Nanobody swaps against a DUF503 domain-containing protein

The target is a DUF503 domain-containing protein from a Syntrophomonadaceae bacterium: MLILYGTIEIFMPYSNSLKAKRKIVNSLVDRLRKRVNLSISEVDYHDLWQRSLIGFAIVNSNQKELEKYVTYINDTLFNYFSDIEITAFDYDIISIENN

The starting binder is a nanobody, numbered sequentially along its chain: QVQLQESGGGLVQAGGSLTLSCAVSGLTDSIRTMGWFRQAPGKEREFVAAIDTIIGFTYYTDSVKGRFTISRDNAKNTVFLQMNSLKPEDTAVYYCAASNRGTVSPYLKVSDLDYWGQGTQVTVSS

Structure prediction before any mutation:
Amino acid sequence: MLILYGTIEIFMPYSNSLKAKRKIVNSLVDRLRKRVNLSISEVDYHDLWQRSLIGFAIVNSNQKELEKYVTYINDTLFNYFSDIEITAFDYDIISIENN
Amino acid sequence: QVQLQESGGGLVQAGGSLTLSCAVSGLTDSIRTMGWFRQAPGKEREFVAAIDTIIGFTYYTDSVKGRFTISRDNAKNTVFLQMNSLKPEDTAVYYCAASNRGTVSPYLKVSDLDYWGQGTQVTVSS
């Protein structure tokens, strides 16, 4: 069994309130959930207007499929959310089969 | 096993350029971060540049931004550091490094890298 898990840190330079930030974050999360069966949520910086840390996890049996999901997540943010900047993207693919 | 071997170091005058190469061999299918660190005499090893092998995301330390460029061969066997407008302060041993994790961020540290090369000396004379 393979698990892809990671975090994405984003900066939203034009967000001027918590309400504006949450609208962007909710839109991002909702778009990814519609296309990918993943666990995803904001995991830090909840009180900051211009920063968010977003955590995600995906279970699969195929490493190449998980790597395609990394590419898909990155491309979705880049193509559909022009007013955000990805400031960090950290992830790992682990095996639970006691390698 | 993953093996890393740097080349391209040497002596260069200030304002000059060098290209460092890092040849990667062994079990390379799970390498998701590649980068360069450097260590000047009497100093700690410090981050220079990194690239994500899946999405191509790059990050540079501030002191080299605009002067250095990290890139990767499409065949995935070599990573490069193009160093332009070199300064005496760039004098160091340069290390190629890699990780099985995707970890290209402003927070990248020596402890985040799993594999290291032997290093190549870069000397910039005034």

All structures and binding changes here are computed predictions, not experimental observations.

In the first trial, is I54L+F57L+T58A predicted to improve on the starting design? Yes, and it becomes the working design. In the binder's CDR2 loop, L54 keeps the contacts with target E67 and V70 and adds Y91. Where F57 only grazes the target's I86 to F89 strand, L57 rests against F78 and F89. Position 58 makes no lasting contact either way, while binder Y59 gains a hydrogen bond to the target's I86 backbone and contact with T87. Better hydrophobic fit is a likely reason, though no single swap can take the credit.

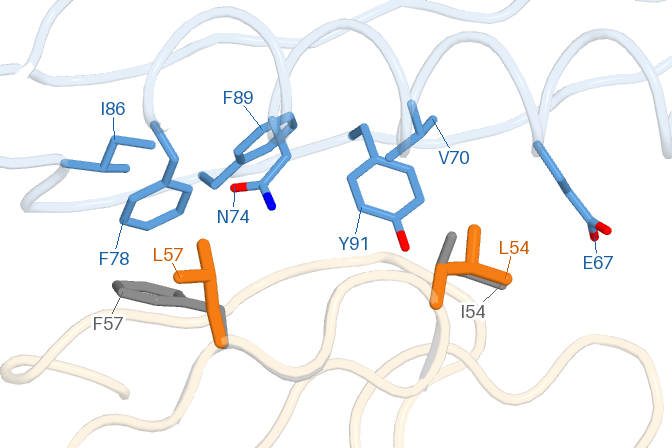
I54L+F57L, with old side chains in gray, new ones in orange, and target residues including V70, F78, F89 and Y91 in blue. The close-ups each come from a single predicted structure, whose polar contacts are dashed; the discussion ignores those that don't recur across predictions.

Does L54A+G102R+V104I outperform the working design at binding? No, it is predicted to do far worse. Binder L54 ordinarily touches target E67, V70 and Y91, while G102 and V104 in CDR3 form backbone hydrogen bonds with target Y91 and F89. The variant cannot be placed reliably, so lost packing at 54 and crowding at 102 are only possible explanations.

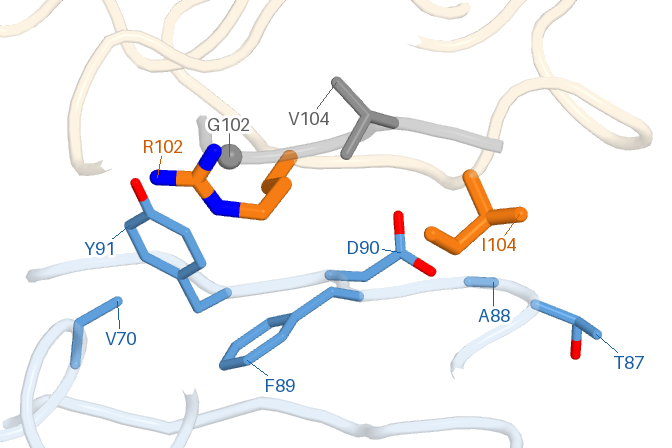
G102R+V104I laid onto the earlier design's pose, beside target T87 through Y91.

Claim: R101K+P106L binds better than the working design. Agree or disagree? Disagree; predicted binding is about equal, and the swaps are not kept. Binder K101 lies against target D92 as the arginine does, preserving the positive charge. At binder position 106, leucine turns a glancing contact with target T87 into packing and a backbone hydrogen bond, yet these bring no clear benefit.

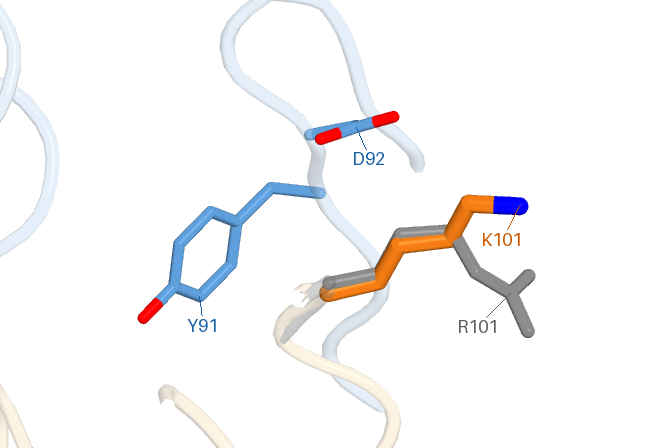
R101K beside target Y91 and D92.

Does G102R alone bind less or more avidly than the working design? Far less avidly, by prediction. Binder R102 still hydrogen-bonds to the backbone of target Y91 and leans on that residue, but the nanobody shifts. Binder L54 moves against target D92 and I93, and binder R32 in CDR1 loses its salt bridge to E67 and its contacts with Y91 and I93. Glycine, having no side chain, probably allows a close approach to the strand that arginine prevents.

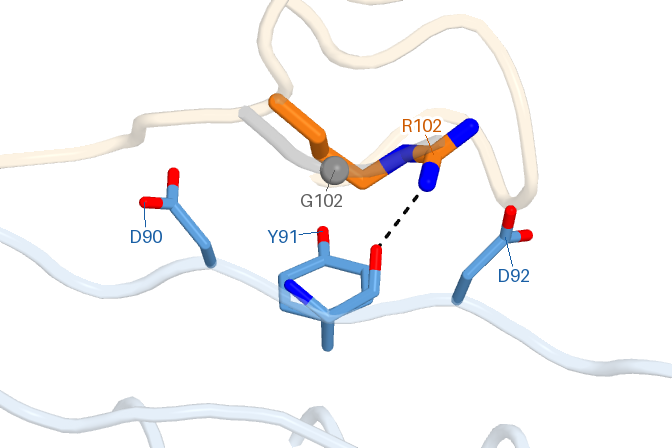
G102R beside target D90, Y91 and D92.

Does V104S+P106Q weaken or strengthen the association with the target? It is predicted to weaken it. Binder S104 retains the backbone bond to target F89, but Q106 gives up proline's light touch on T87. Binder L57 also loses target F89, and Y59 loses I86 and T87. Valine and proline may help hold CDR3 in a shape that supports CDR2, though their roles are not separated here.

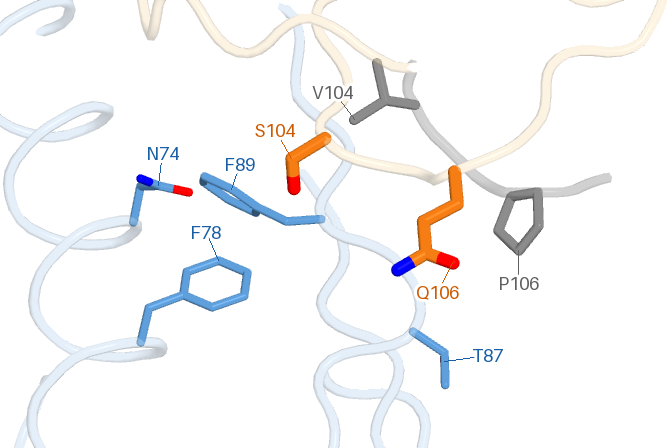
V104S+P106Q with target N74, F78, T87 and F89.

Is N100L+P106D predicted to be an improvement on the working design? No, it is a large step backward. Binder N100 and P106 only brush target D92 and T87, respectively, and the variant has no trustworthy bound arrangement. Such faint original contacts do not explain so large a loss.

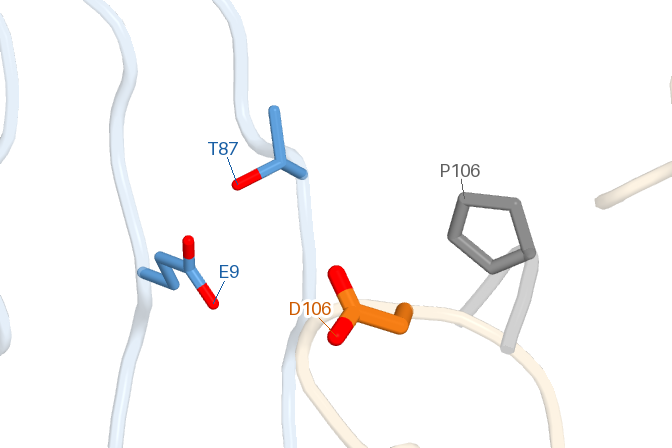
P106D overlaid on the earlier design's pose, with target E9 and T87.

Does R32N+L54Q+I55H outperform the working design? No, its predicted binding is far poorer, and its position on the target is uncertain. The swaps replace binder R32, which pairs with target E67, along with L54 and I55, which between them cover the target helix at E67, V70, T71 and N74. Losing a charge while making that hydrophobic cover more polar could account for the result.

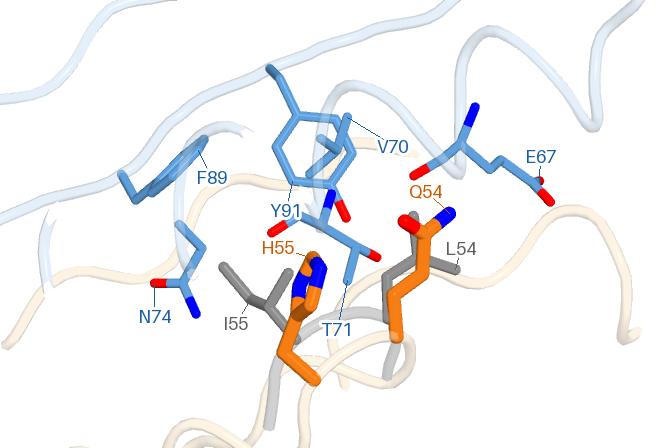
L54Q+I55H laid onto the earlier design's pose, near target E67, V70, T71 and N74.

Claim: T103F makes a better binder than the working design. Agree or disagree? Disagree; it is predicted to bind far worse. Binder T103 hydrogen-bonds to target D90, whereas no dependable placement emerges with F103. Phenylalanine has no hydroxyl to offer the aspartate, and its ring may be too bulky for a stretch lying so close to the target strand.

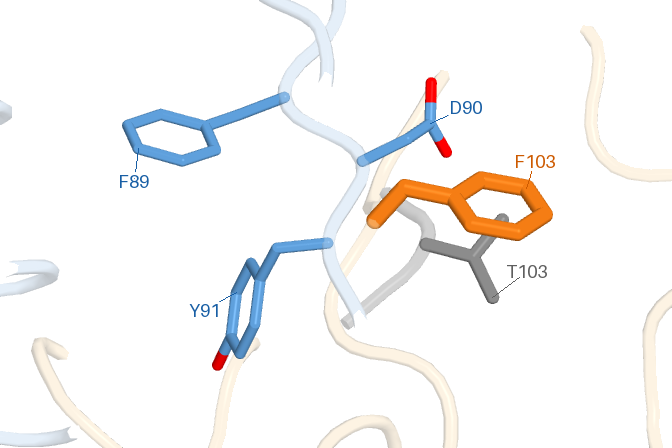
T103F superimposed on the earlier design's pose, beside target F89, D90 and Y91.

Does D52I bind less or more avidly than the working design? More avidly, by prediction, and the swap is carried forward. In CDR2, D52 touches and hydrogen-bonds to target Y91; I52 gives up that bond and nestles against both F89 and Y91. A hydrophobic side chain probably suits these rings better than a charge does. Elsewhere, binder R32 switches its salt bridge from target E67 to D92, binder R101 gains a hydrogen bond to Y5 and a salt bridge to D90, and binder L54 lets go of Y91.

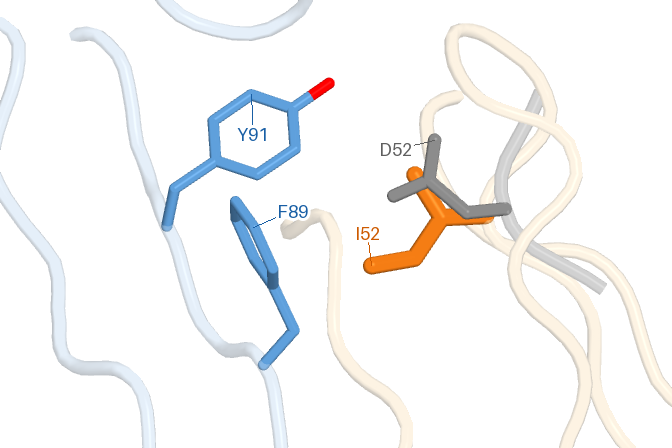
D52I beside target F89 and Y91.

Does R101E+G102V+P106L weaken or strengthen the association? It greatly weakens the predicted association, leaving no reliable bound structure. Binder R101 now pairs with target D90 and D92, so glutamate would likely be repelled, and valine at 102 may obstruct the backbone bond to target Y91. P106L, near target T87, is tolerated alongside R101K in the third trial, making it the less likely cause.

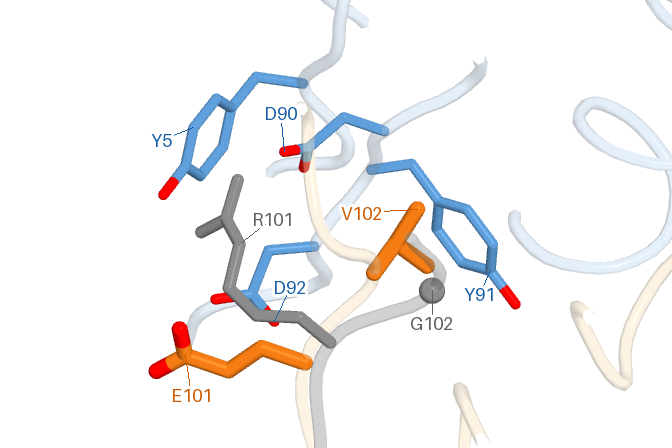
R101E+G102V laid onto the earlier design's pose, with target Y5, D90, Y91 and D92.

Would R32H+I55R+G102D be expected to improve on the working design? No, it falls far behind, and how it would sit is unclear. Histidine is unlikely to preserve the salt bridge from binder R32 to target D92. Charges also arrive where binder I55 meets target V70, N74 and F89, and where G102 bonds to the target's Y91 backbone. Any of these could contribute.

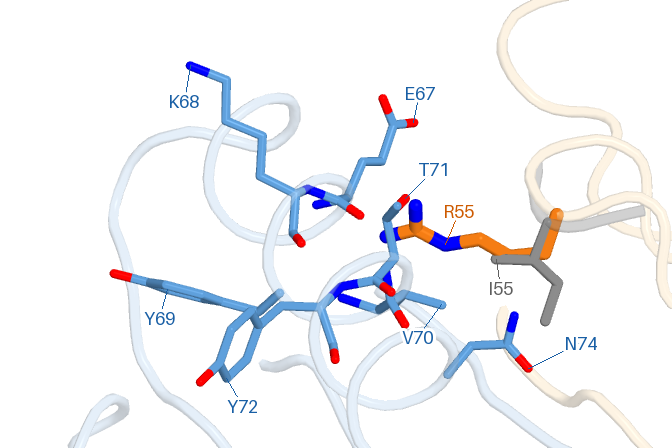
I55R overlaid on the earlier design's pose, with target residues including E67, V70, T71 and N74.

Does T103S outperform the working design at binding? No, they are predicted to perform alike, so the working design is unchanged. Binder T103 both touches and hydrogen-bonds to target D90, while S103 only skims F89 and D90. This suggests that threonine's particular contacts are dispensable when another small polar residue takes its place.

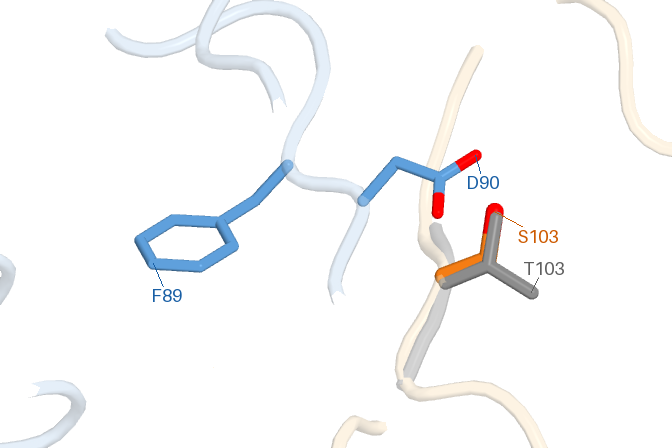
T103S beside target F89 and D90.

Claim: L54T+Y59R+T103G binds better than the working design. Agree or disagree? Disagree; predicted binding is far worse, with no convincing placement. Before the swaps, binder L54 rests on target E67 and V70, Y59 grazes target T87, and T103 bonds to target D90. Reduced packing, a new charge or a floppier CDR3 might each matter, but this trial cannot distinguish them.

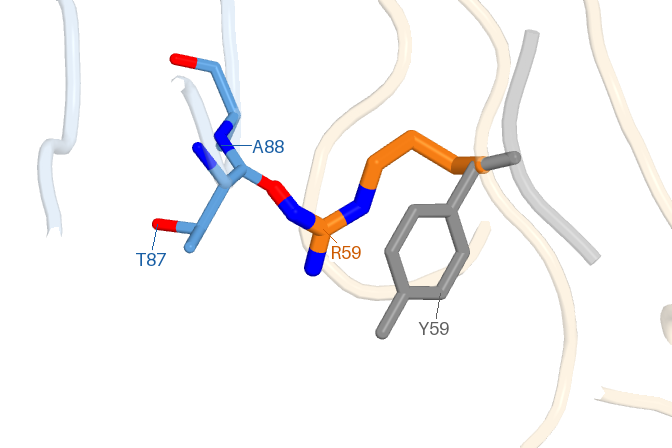
Y59R with target T87 and A88.

Does R101H+G102S bind less or more avidly than the working design? It is expected to bind far less avidly, and its contacts cannot be assigned with confidence. Shorter and mostly neutral, histidine is probably a poor substitute for binder R101 at target Y5, D90 and D92. Even serine may be too large where binder G102 meets target Y91, although that swap is not tested alone.

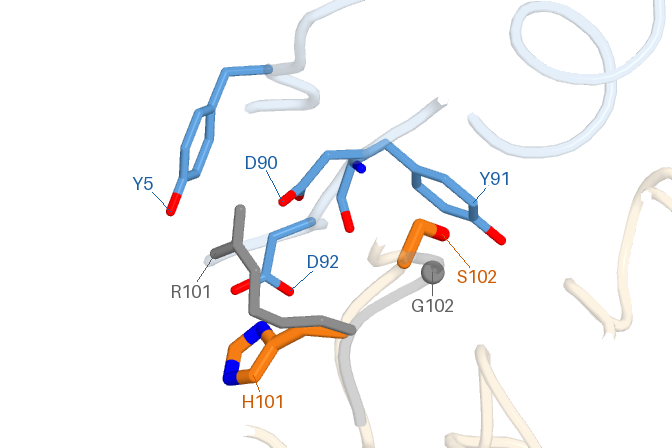
R101H+G102S superimposed on the earlier design's pose, near target Y5, D90, Y91 and D92.

Does R32E weaken or strengthen the association? It sharply weakens it in the prediction. Binder E32 still touches target Y91 and forms a hydrogen bond to it, but loses arginine's contact with I93 and salt bridge to D92, and sits near the negatively charged target E67. Binder R101 also loses its bonds to target Y5 and D92. The likely lesson is that this acidic surface disfavors another acid.

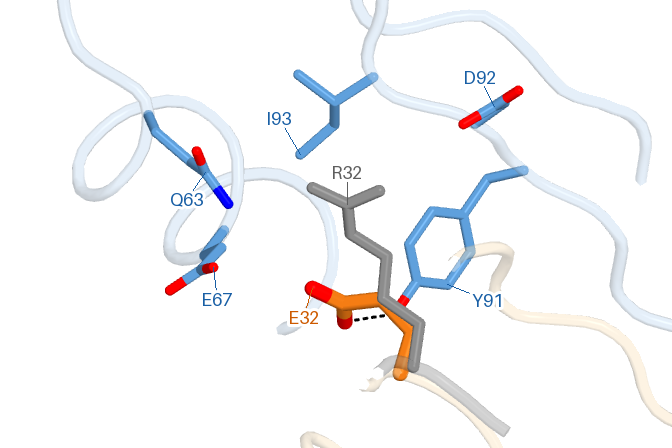
R32E with target Q63, E67, Y91, D92 and I93.

Is T103N+V104F predicted to improve on the working design? No, it is a step backward. Binder N103 loses threonine's hydrogen bond to target D90. F104 keeps the backbone bond to target F89 and spreads along I86 through F89, while binder L57 gains contact with target F78. The contacts do not readily explain the decline, since T103S loses the same bond without a clear cost.

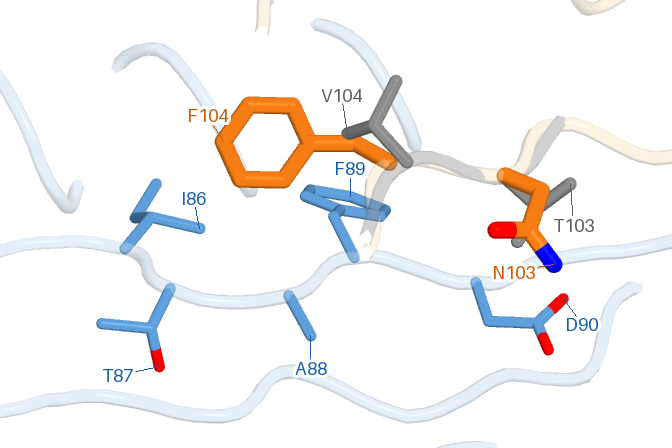
T103N+V104F beside target I86 through D90.

Does I55T outperform the working design at binding? No, it is predicted to underperform. Binder I55 spans target V70, N74 and F89, whereas T55 reaches only N74. Although binder L57 picks up target F78, the smaller, more polar threonine seems to leave the hydrophobic surface between helix and strand poorly covered.

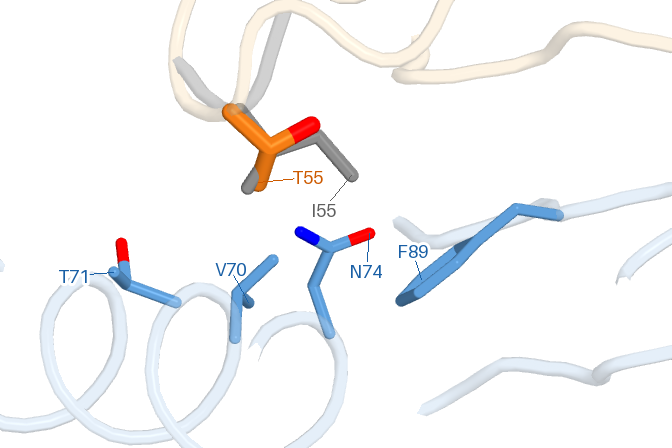
I55T with target V70, T71, N74 and F89.

Claim: I55S+N100K+G102I is a better binder than the working design. Agree or disagree? Disagree; it is computed to bind far worse, with no settled position on the target. Serine at binder position 55 probably sacrifices contact with target V70 and F89, as threonine does, and isoleucine at 102 may crowd target Y91. Binder N100 only brushes target D92, and the effect of lysine there is unknown.

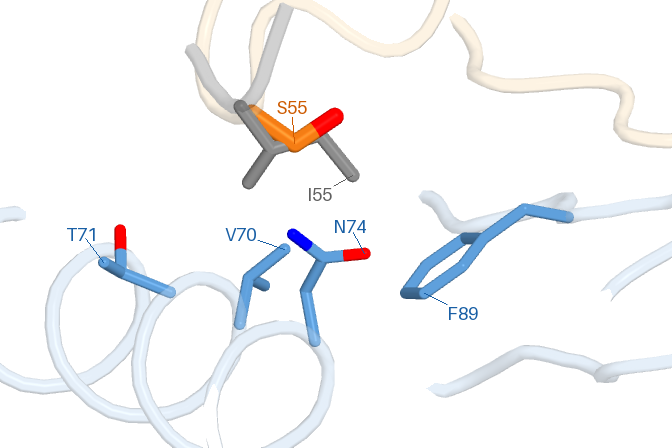
I55S laid onto the earlier design's pose, near target V70, T71, N74 and F89.

Does T103S+Y107R bind less or more avidly than the working design? More avidly, by prediction, and both swaps are kept. Binder Y107 has no persistent contact in the working design, but R107 forms a salt bridge with target E9, despite the nearby positive charge of target R51. Binder S103 hydrogen-bonds to target D90, while R101 loses its salt bridge to that residue. Since T103S alone makes little difference, the gain probably comes from Y107R or from the pair acting together.

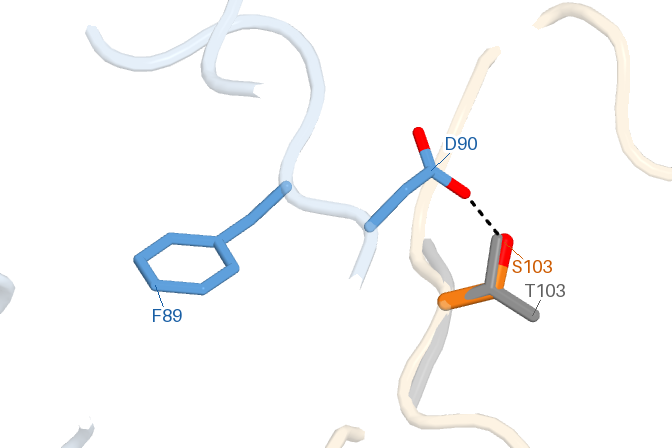
T103S with target F89 and D90.

The best design overall carries D52I+I54L+F57L+T58A+T103S+Y107R. It is predicted to bind far better than the starting design, and its interface is modelled with confidence.

Its sequence is: QVQLQESGGGLVQAGGSLTLSCAVSGLTDSIRTMGWFRQAPGKEREFVAAIITLIGLAYYTDSVKGRFTISRDNAKNTVFLQMNSLKPEDTAVYYCAASNRGSVSPRLKVSDLDYWGQGTQVTVSS

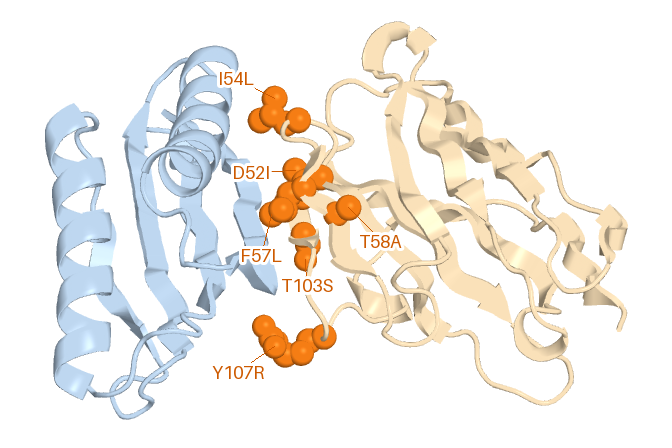
The whole final complex, with the target in pale blue, the binder in pale orange and the side chains that differ from the start as orange spheres.

Against this target, the predictions favor a hydrophobic CDR2. Binder I52 covers target F89 and Y91, L54 and I55 lie along the target helix around V70, and L57 meets target F78 and F89. The clearest evidence comes from single swaps: isoleucine does better than aspartate at 52 and better than threonine at 55.

In CDR3, they favor a close backbone pairing, with binder G102 bonded to target Y91 and binder V104 to target F89. Between them, position 103 suits a small hydroxyl-bearing side chain, threonine or serine, facing target D90. Positive charges on the binder complete the interface: R32 and R101 near target D92, with lysine apparently tolerated at 101, and R107 near target E9.

The predictions argue against an acid at binder position 32, a small polar residue at 55 and a bulky ring at 103. They also favor leaving G102 alone, since every variant that replaces it fares far worse, although only arginine is tried by itself. Extra contacts along the target strand are not enough to improve predicted binding.